# Side-chain swaps in a minibinder against a halobacterial UspA domain

The target was a UspA domain protein from Halobacteria, a member of the universal stress protein family. Its site combined strands near the C-terminus with neighbouring helices and loops.

Target sequence: MFEEILLPVDGSEDATAAATRGFDIARAHGSRVHVICVADTGPLSDYQLPGERTSAAEALGDRAERVVESVVASAATDGIEVTTATPTGPAPETILDYADEVEADLIVMGTRGRGGVERLMLGSVTEHVVRRSDVDVLVHGGTD

Starting 71-residue minibinder: PPRLELLRTFPLDDEGRVEVFRSDDGQFIGRFRFRGRVVPDLILRRTEKDPERAAEITASLSRPEHERLKQ

Predicted structure:
């Protein structure tokens, strides 16, 4: 049913839990997995942080690489084909563009759920992706 | 948060079920419920015109968690 699953991660516990859920789905369906962390520099791309030798853009890219590596290292990826990437740009648009590029069938994202069937509280990136995605989005919540 | 209209409930067994809703903006939203607790929502962006298809997708995505919770 699902051939390509996109797992956007950002180093938070919520995003990591969603990625774990995504790996479970991939294993059950024989899917390929794309783990991405967007280096979202926005207007800060040229800004040199006080006391830093690298630009904000370089620092965010390095962190994105570490986030992706950490998620993949901690996941039970046995038998799953995993591709990783750290694209640069505004997070929601970059996630959607990457999903289109790899022809993703499913995006799995985290959120801060509050319980109850009538309330779902989404972070701003998740909300943006949900509203604009052309493909199904699974929102994993409820860790509170 | 958007208002949700329940369209369909699809039992998986005596403890797990899938619920399919339509949101105010016309999206289908699938939820998996186990022993009365909501497990993560599924938001279906493609213009599904068939709530049974939305339920099937939600059930397929929920199966690994359903099996884990039963253990």
């Amino acid at each position: 049913m699902f051939e390509e699953i996109l797992l956007p991660v950002d180093g938070s516990e919520d995003a990591t839990a969603a990625a774990t859920r995504g790996f479970d789905i991939a294993r059950a369906h024989g899917s390929r997995v794309h783990v991405i962390c967007v280096a979202d520099t926005g207007p800060l791309s040229d800004y040199q942080l006080p006391g830093e030798r690298t630009s904000a853009a370089e620092a965010l890219g390095d962190r994105a690489e570490r986030v992706v590596e950490s998620v993949v290292a901690s996941a039970a990826t046995d038998g799953i084909e995993v591709t990783t990437a750290t694209p640069t740009g505004p997070a929601p648009e970059t996630i959607l563009d990457y999903a289109d590029e790899v022809e993703a069938d499913l995006i799995v994202m985290g959120t801060r759920g509050r319980g109850g069937v009538e309330r779902l509280m989404l972070g701003s990136v998740t909300e943006h992706v949900v509203r604009r995605s052309d493909v199904d989005v699974l929102v994993h919540g409820g860790t509170d | 948060p958007p208002r949700l209209e329940l369209l369909r409930t699809f039992p998986l067994d005596d403890e797990g079920r899938v619920e399919v809703f339509r949101s105010d903006d016309g999206q289908f939203i699938g939820r998996f419920r186990f022993r009365g607790r909501v497990v993560p929502d599924l938001i279906l962006r493609r213009t599904e015109k068939d709530p049974e298809r939305a339920a099937e997708i939600t059930a397929s995505l929920s199966r690994p968690e359903h099996e884990r919770l039963k253990q």

In the starting binder's helix, Leu61 lay against target Phe2, Ile25 and Leu106, and Arg68 formed a salt bridge with target Asp24. In its fourth strand, Val38 touched target Val117.

All structures and binding outcomes here were predicted by computer, not measured. At each step, a script applied one or more swaps to the running best. Residues belong to the binder unless marked as the target's.

## 1. Arg33Gln

Arg33Gln was predicted to be harmless but brought no gain, so the starting design stayed. Neither side chain at this third-strand position held a steady contact with the target.

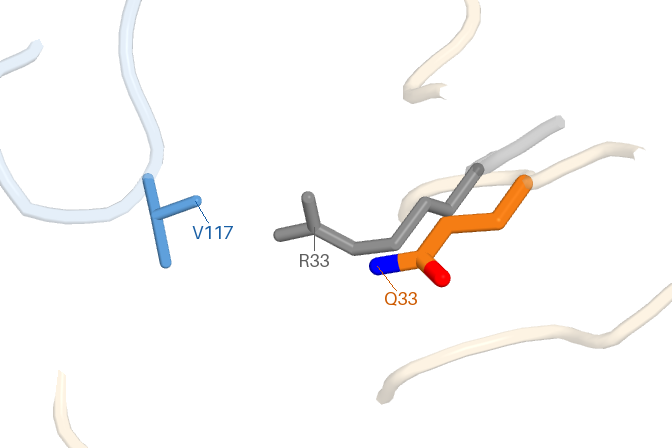
Arg33Gln near target Val117, with the old side chain gray, the new one orange and the target blue. Each close-up shows one of several predicted models, with close polar atoms joined by dashes; the discussion ignores those that don't recur across predictions.

## 2. Gln27Arg, Asp41Glu, Ile43Tyr and Glu65Leu

Together, Gln27Arg, Asp41Glu, Ile43Tyr and Glu65Leu ranked far better and were carried forward. The old residues had only grazed the target. In the third strand, Arg27 now hydrogen-bonded to the backbone of target Val130. In the fourth, the longer Glu41 formed a salt bridge with target Arg21, touched target Leu138 and hydrogen-bonded to target His140. Tyr43 lay against target Asp136 and hydrogen-bonded to it, while helical Leu65 rested on target Arg21. This step alone could not divide the credit.

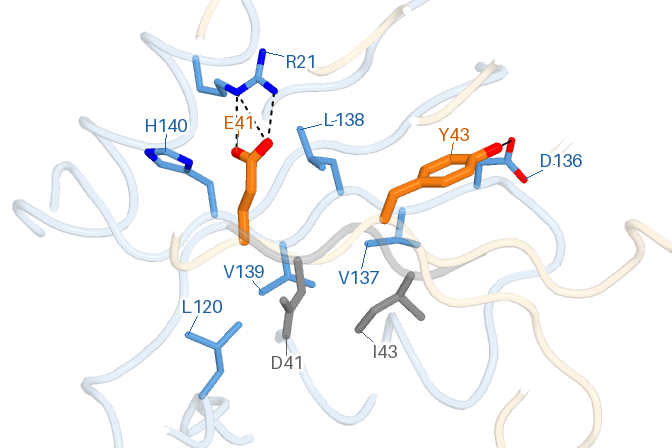
Asp41Glu and Ile43Tyr with target Arg21, Asp136, Leu138 and His140.

## 3. Leu42Tyr

Leu42Tyr ranked level with the running best and was not kept. The fourth-strand side chain traded target Leu120 for target Val139, while the backbone hydrogen bond to that valine persisted. Such pairing does not involve side chains, which may explain the tolerance.

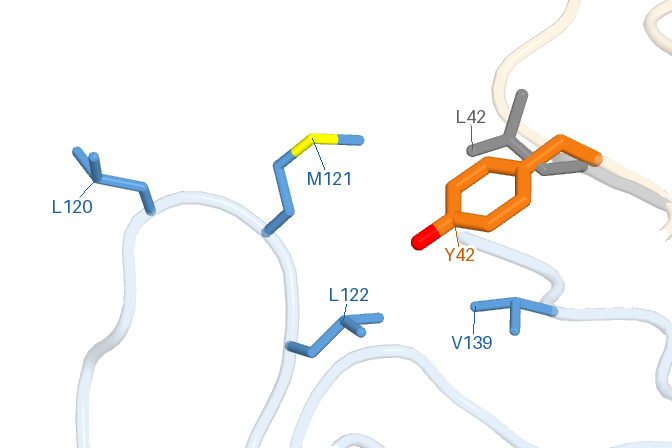
Leu42Tyr with target Leu120 and Val139.

## 4. Pro1Asp, Arg46Tyr, Ile57Tyr and Leu65Tyr

Combining Pro1Asp, Arg46Tyr, Ile57Tyr and Leu65Tyr was predicted to be very harmful. Loop residue Arg46 had bonded to the backbone of target Arg131 and paired with target Asp134, and uncharged tyrosine did neither. Tyr57 lost target Phe2, Tyr65 retained target Arg21, and position 1 stayed unengaged. The pose also shifted, and Glu41 lost its salt bridge, leaving several possible causes.

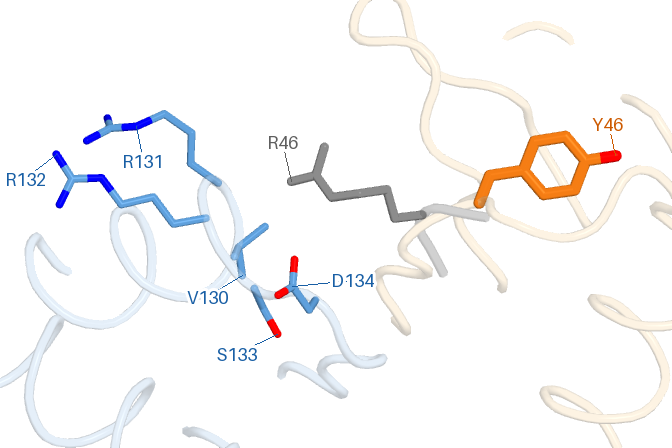
Arg46Tyr with target Arg131 and Asp134.

## 5. Asp25Glu, Glu41Met, Leu44Ala and Leu65Glu

The design with Asp25Glu, Glu41Met, Leu44Ala and Leu65Glu came out far behind in the prediction. Met41 gave up the polar bonds to target Arg21 and His140, the small Ala44 no longer reached target Val130, and Glu65 merely brushed target Arg21. A new salt bridge from loop residue Glu25 to target Arg131 apparently could not compensate.

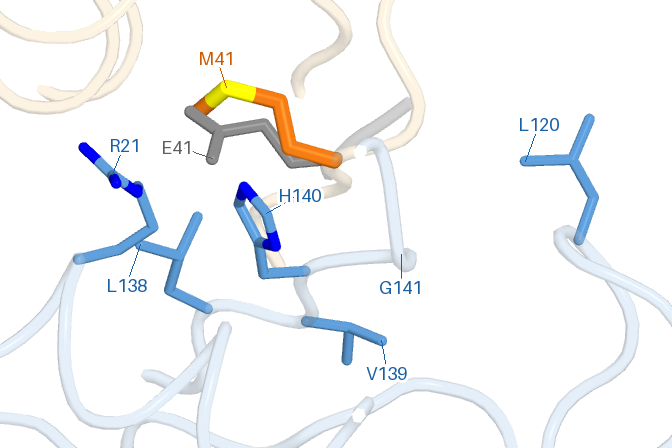
Glu41Met with target Arg21, Leu138 and His140.

## 6. Leu61Phe

Leu61Phe ranked worse. The ring retained target Phe2 and Ile25 and added target Leu106 and Leu138, but neighbouring Ser60 came away from target Met1. The extra bulk may have disturbed how the helix sat on this hydrophobic patch.

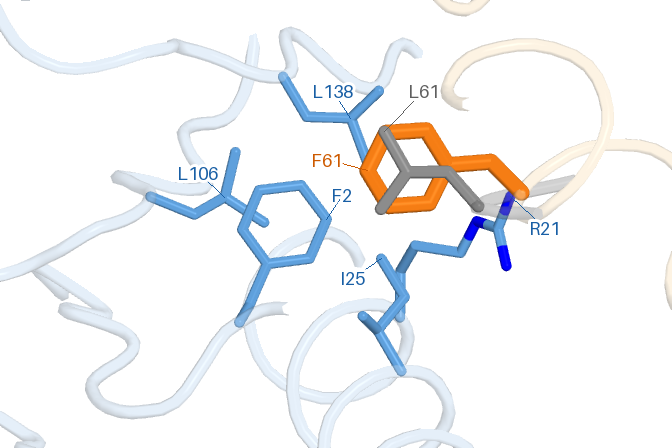
Leu61Phe with target Phe2, Ile25, Leu106 and Leu138.

## 7. Pro1Ser, Glu41Asp, Leu42Ala and Tyr43Ile

With Pro1Ser, Glu41Asp, Leu42Ala and Tyr43Ile, the binder ranked far worse. Asp41 and Ala42 preserved most earlier contacts, and Ser1 hardly met the target. The clearest loss was at position 43, where isoleucine touched target Leu138 instead of hydrogen-bonding to target Asp136, though that swap was not isolated.

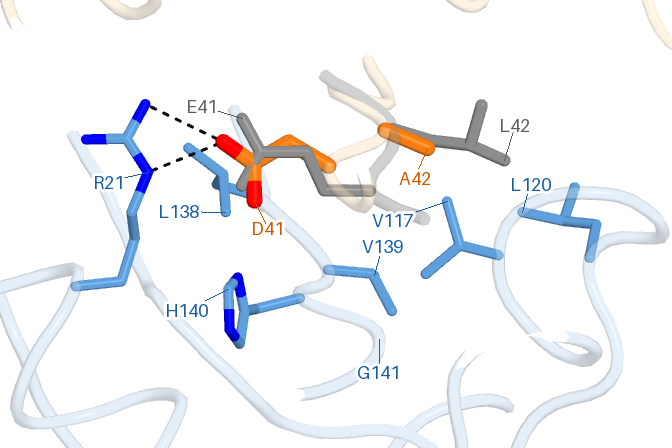
Glu41Asp and Leu42Ala with target Arg21, Leu120, Val139 and His140.

## 8. Tyr43Leu

On its own, Tyr43Leu was predicted to be harmful. Leucine still lay against target Asp136 but had no hydroxyl to bond with it, and Ile57 lost target Met1. This suggested that tyrosine's reach and polar tip suited the acidic partner.

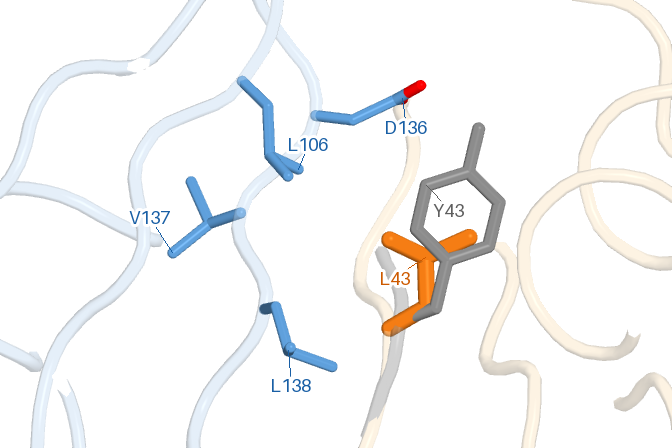
Tyr43Leu with target Leu106, Asp136 and Leu138.

## 9. Arg27Ile, Glu41Asp, Tyr43Val and Ile57Glu

Arg27Ile, Glu41Asp, Tyr43Val and Ile57Glu jointly came out far behind in the prediction. Ile27 and Val43 lost the hydrogen bonds to target Val130 and Asp136, respectively, although Asp41 kept its polar partners. In the helix, Glu57 replaced packing against target Met1 and Phe2 with a negative charge near target Asp136, probably adding repulsion.

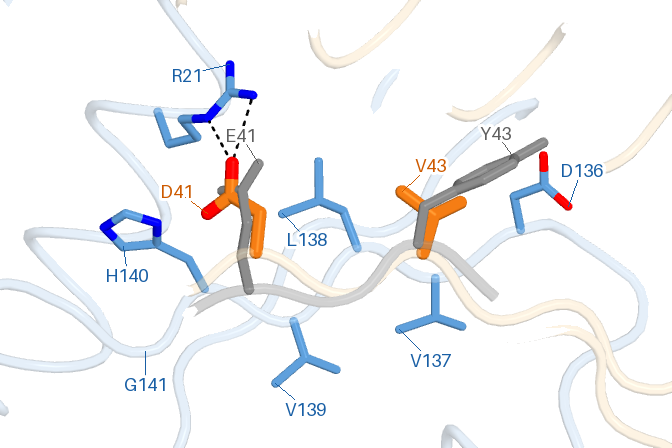
Glu41Asp and Tyr43Val with target Arg21, Asp136, Leu138 and His140.

## 10. Arg46Leu

The single swap Arg46Leu ranked worse. Leucine settled against target Asp136, abandoning arginine's bonds to target Arg131 and Asp134. Tyr43 and Arg45 lost their bonds to target Asp136 as Thr47 gained one, so Arg46 may have helped to position the whole loop.

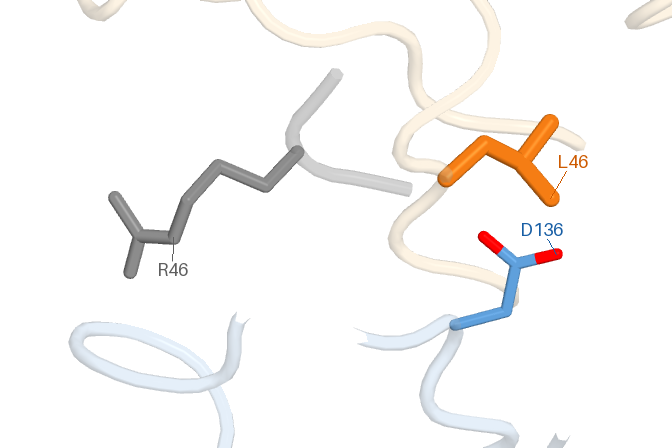
Arg46Leu with target Asp136, the old binder overlaid on the new pose.

## 11. Glu41Asp

Glu41Asp alone fell behind in the prediction. The shorter acid still bonded to target Arg21 and His140, so its own contacts did not explain the result. Leu65 lost its packing against target Arg21, a possible indirect cost, though contacts were also gained elsewhere.

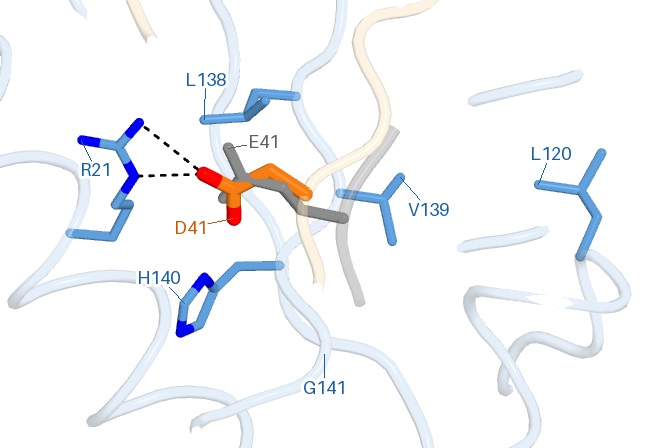
Glu41Asp with target Arg21, Leu138 and His140.

## 12. Arg27Asn, Tyr43Phe, Arg45Ser and Leu61Pro

The set Arg27Asn, Tyr43Phe, Arg45Ser and Leu61Pro was predicted to be very harmful. Asn27 fell short of target Val130. Phe43 packed more widely but lacked the hydrogen bond to target Asp136, and Ser45 lost the salt bridge to that same residue. Pro61 let go of target Ile25 and may also have strained the helix.

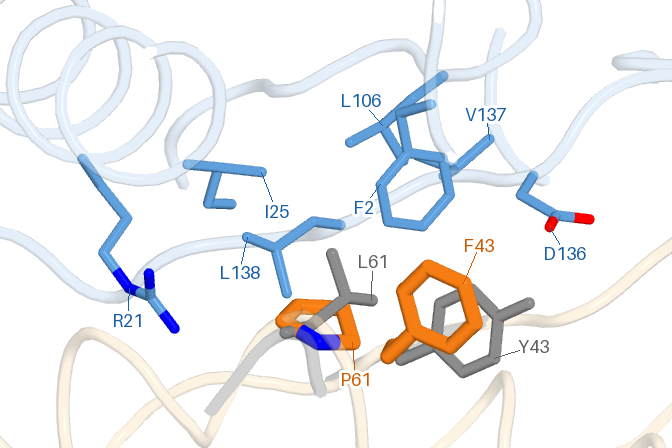
Tyr43Phe and Leu61Pro with target Phe2, Ile25, Leu106 and Asp136.

## 13. Phe28Leu

Phe28Leu ranked worse than the running best. Neither residue steadily touched the target, so the contacts offered no explanation. The third-strand ring may have supported the binder's own fold.

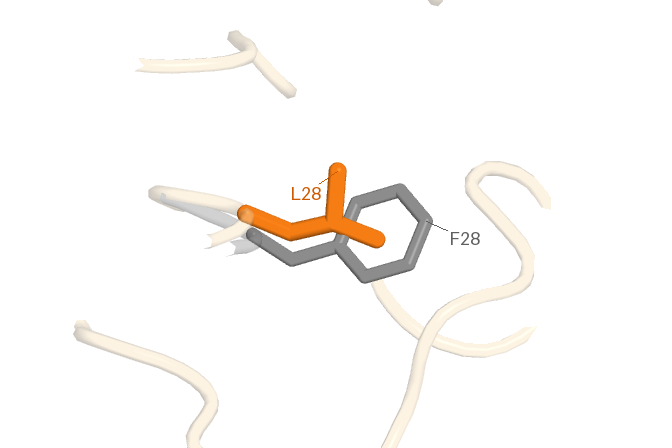
Phe28Leu, with no target residue near enough to draw.

## 14. Leu61Ile

Leu61Ile was predicted to be harmless, and the running best stood. Isoleucine retained target Phe2 and exchanged target Ile25 for target Leu138. The patch seemed to accept a similarly sized aliphatic side chain more readily than phenylalanine.

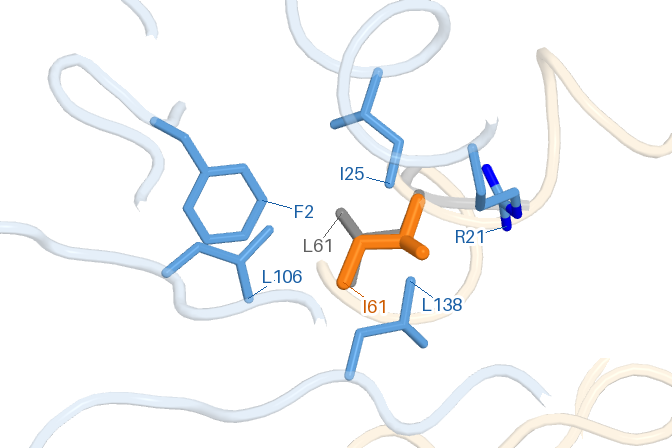
Leu61Ile with target Phe2, Ile25 and Leu138.

## 15. Leu65His

By itself, Leu65His ranked far worse. Leucine had rested on target Arg21, whereas the more polar histidine only skimmed it, as glutamate had earlier. Nonpolar packing, perhaps along arginine's hydrocarbon stem, therefore appeared important here.

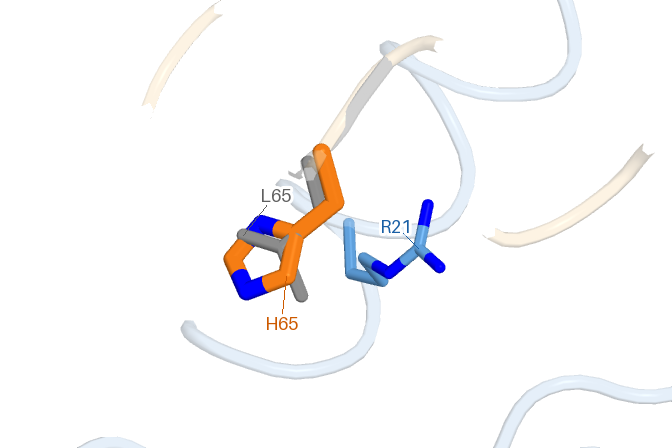
Leu65His with target Arg21.

## 16. Val39Lys

Val39Lys was predicted to be helpful and entered the running best. Valine had made no steady contact from the fourth strand, while lysine lightly touched target Leu120, Val139, Gly141 and Asp144. The pose shifted: Glu41 gave up its salt bridge with target Arg21 and paired with the backbone of target Val139, while Pro40 lost its backbone bond to target Gly141. The gain may have come from this rearrangement or from loose attraction to target Asp144.

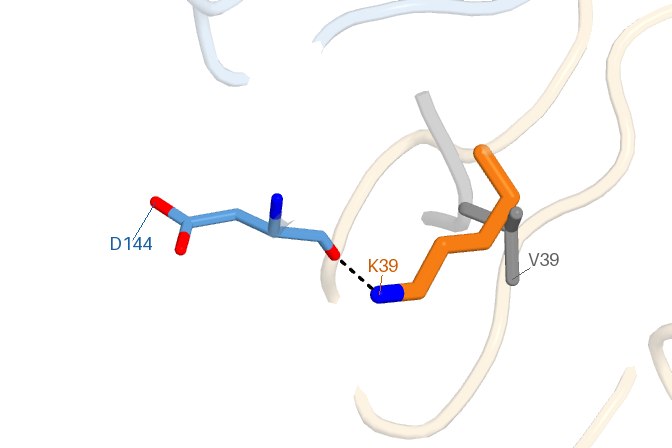
Val39Lys with target Asp144.

## 17. Pro1Glu

Pro1Glu came out even in the prediction and was set aside. Both N-terminal residues only grazed target Arg119, and the added acid formed no salt bridge.

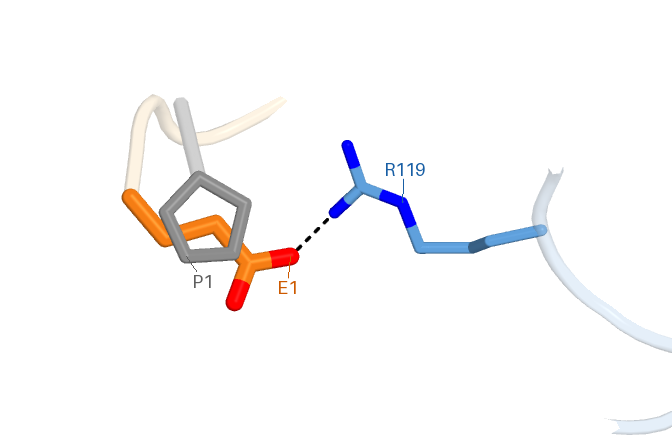
Pro1Glu with target Arg119.

## 18. Val38Met

Val38Met ranked about the same and was not adopted. Methionine lost valine's packing against target Val117 and Leu120, while Arg33 gained a salt bridge with target Glu118. These changes may have cancelled out.

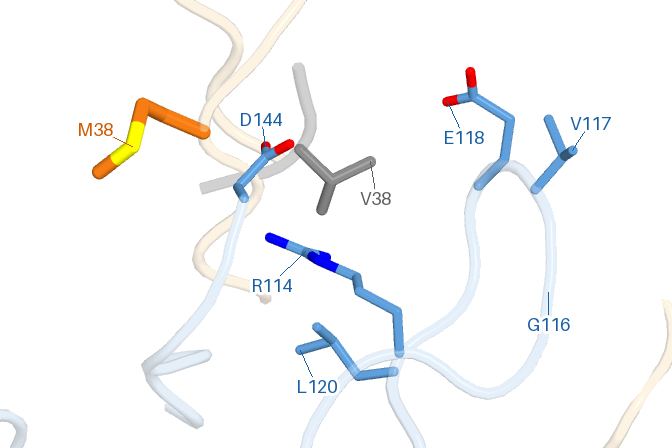
Val38Met with target Arg114, Val117, Glu118 and Leu120.

## 19. Pro40Ser

Pro40Ser came out ahead in the prediction and was kept. Proline had leaned on target Leu138, whereas serine hydrogen-bonded to target Arg21. Lys39 gained a backbone pairing with target Gly141, and the backbone of Leu61 regained its bond to target Arg21. Besides adding a hydroxyl, the swap removed proline's ring, which may have let the strand align better.

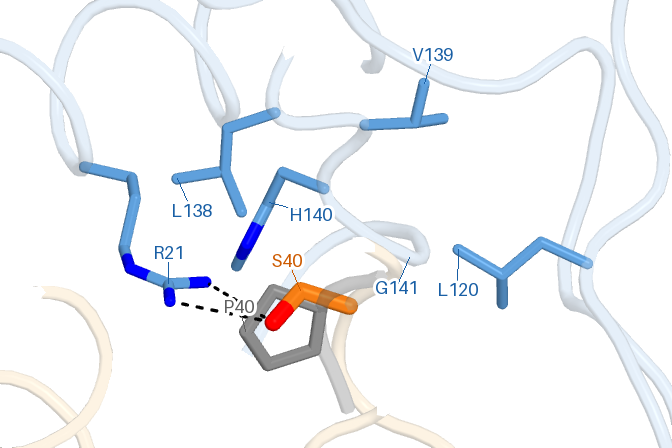
Pro40Ser with target Arg21, Leu138 and Gly141.

## The final design

The overall best came from step 19 and ranked far better than the start, with a confidently predicted interface. It carried Gln27Arg, Val39Lys, Pro40Ser, Asp41Glu, Ile43Tyr and Glu65Leu.

Final sequence: PPRLELLRTFPLDDEGRVEVFRSDDGRFIGRFRFRGRVKSELYLRRTEKDPERAAEITASLSRPLHERLKQ

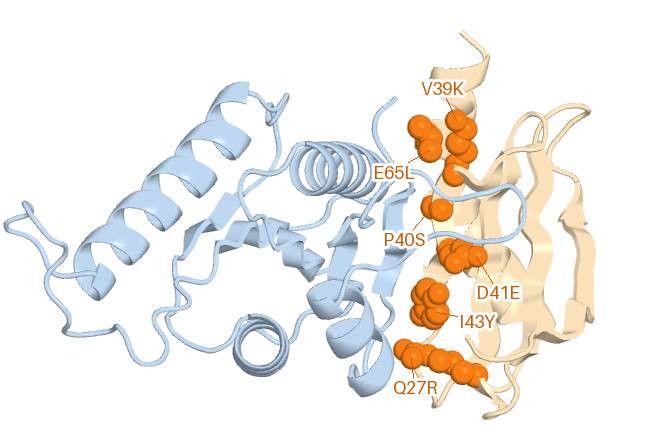
The final complex, with the target pale blue, the binder pale orange and side chains differing from the start as orange spheres.

## What the predictions favored

The predictions favored a binder strand running alongside the target's, with the backbones of Lys39, Glu41 and Tyr43 paired to target Gly141, Val139 and Val137. Lysine was preferred to valine at 39, and serine to proline at 40. Glutamate outranked aspartate at 41 and tyrosine outranked leucine at 43, although both comparisons preceded the pose shift. In the final model, Glu41 lay against target Arg119 and Leu120, and Tyr43 against target Val130 and Val139.

On the helix, the predictions favored medium aliphatic side chains: leucine or isoleucine at 61 for the patch around target Phe2, and leucine at 65 against target Arg21. The best design also kept Ile57 on target Phe2, Arg27 and Arg46 bonded to the backbone of target Val130 and Arg131, and Arg45 paired with target Asp136. Of these last positions, only 46 was tested alone.

Single swaps argued against histidine at 65, phenylalanine at 61 and leucine at 28 or 46. With less certainty, the combined swaps suggested avoiding an acid at 57 and short, uncharged side chains at 27 and 45.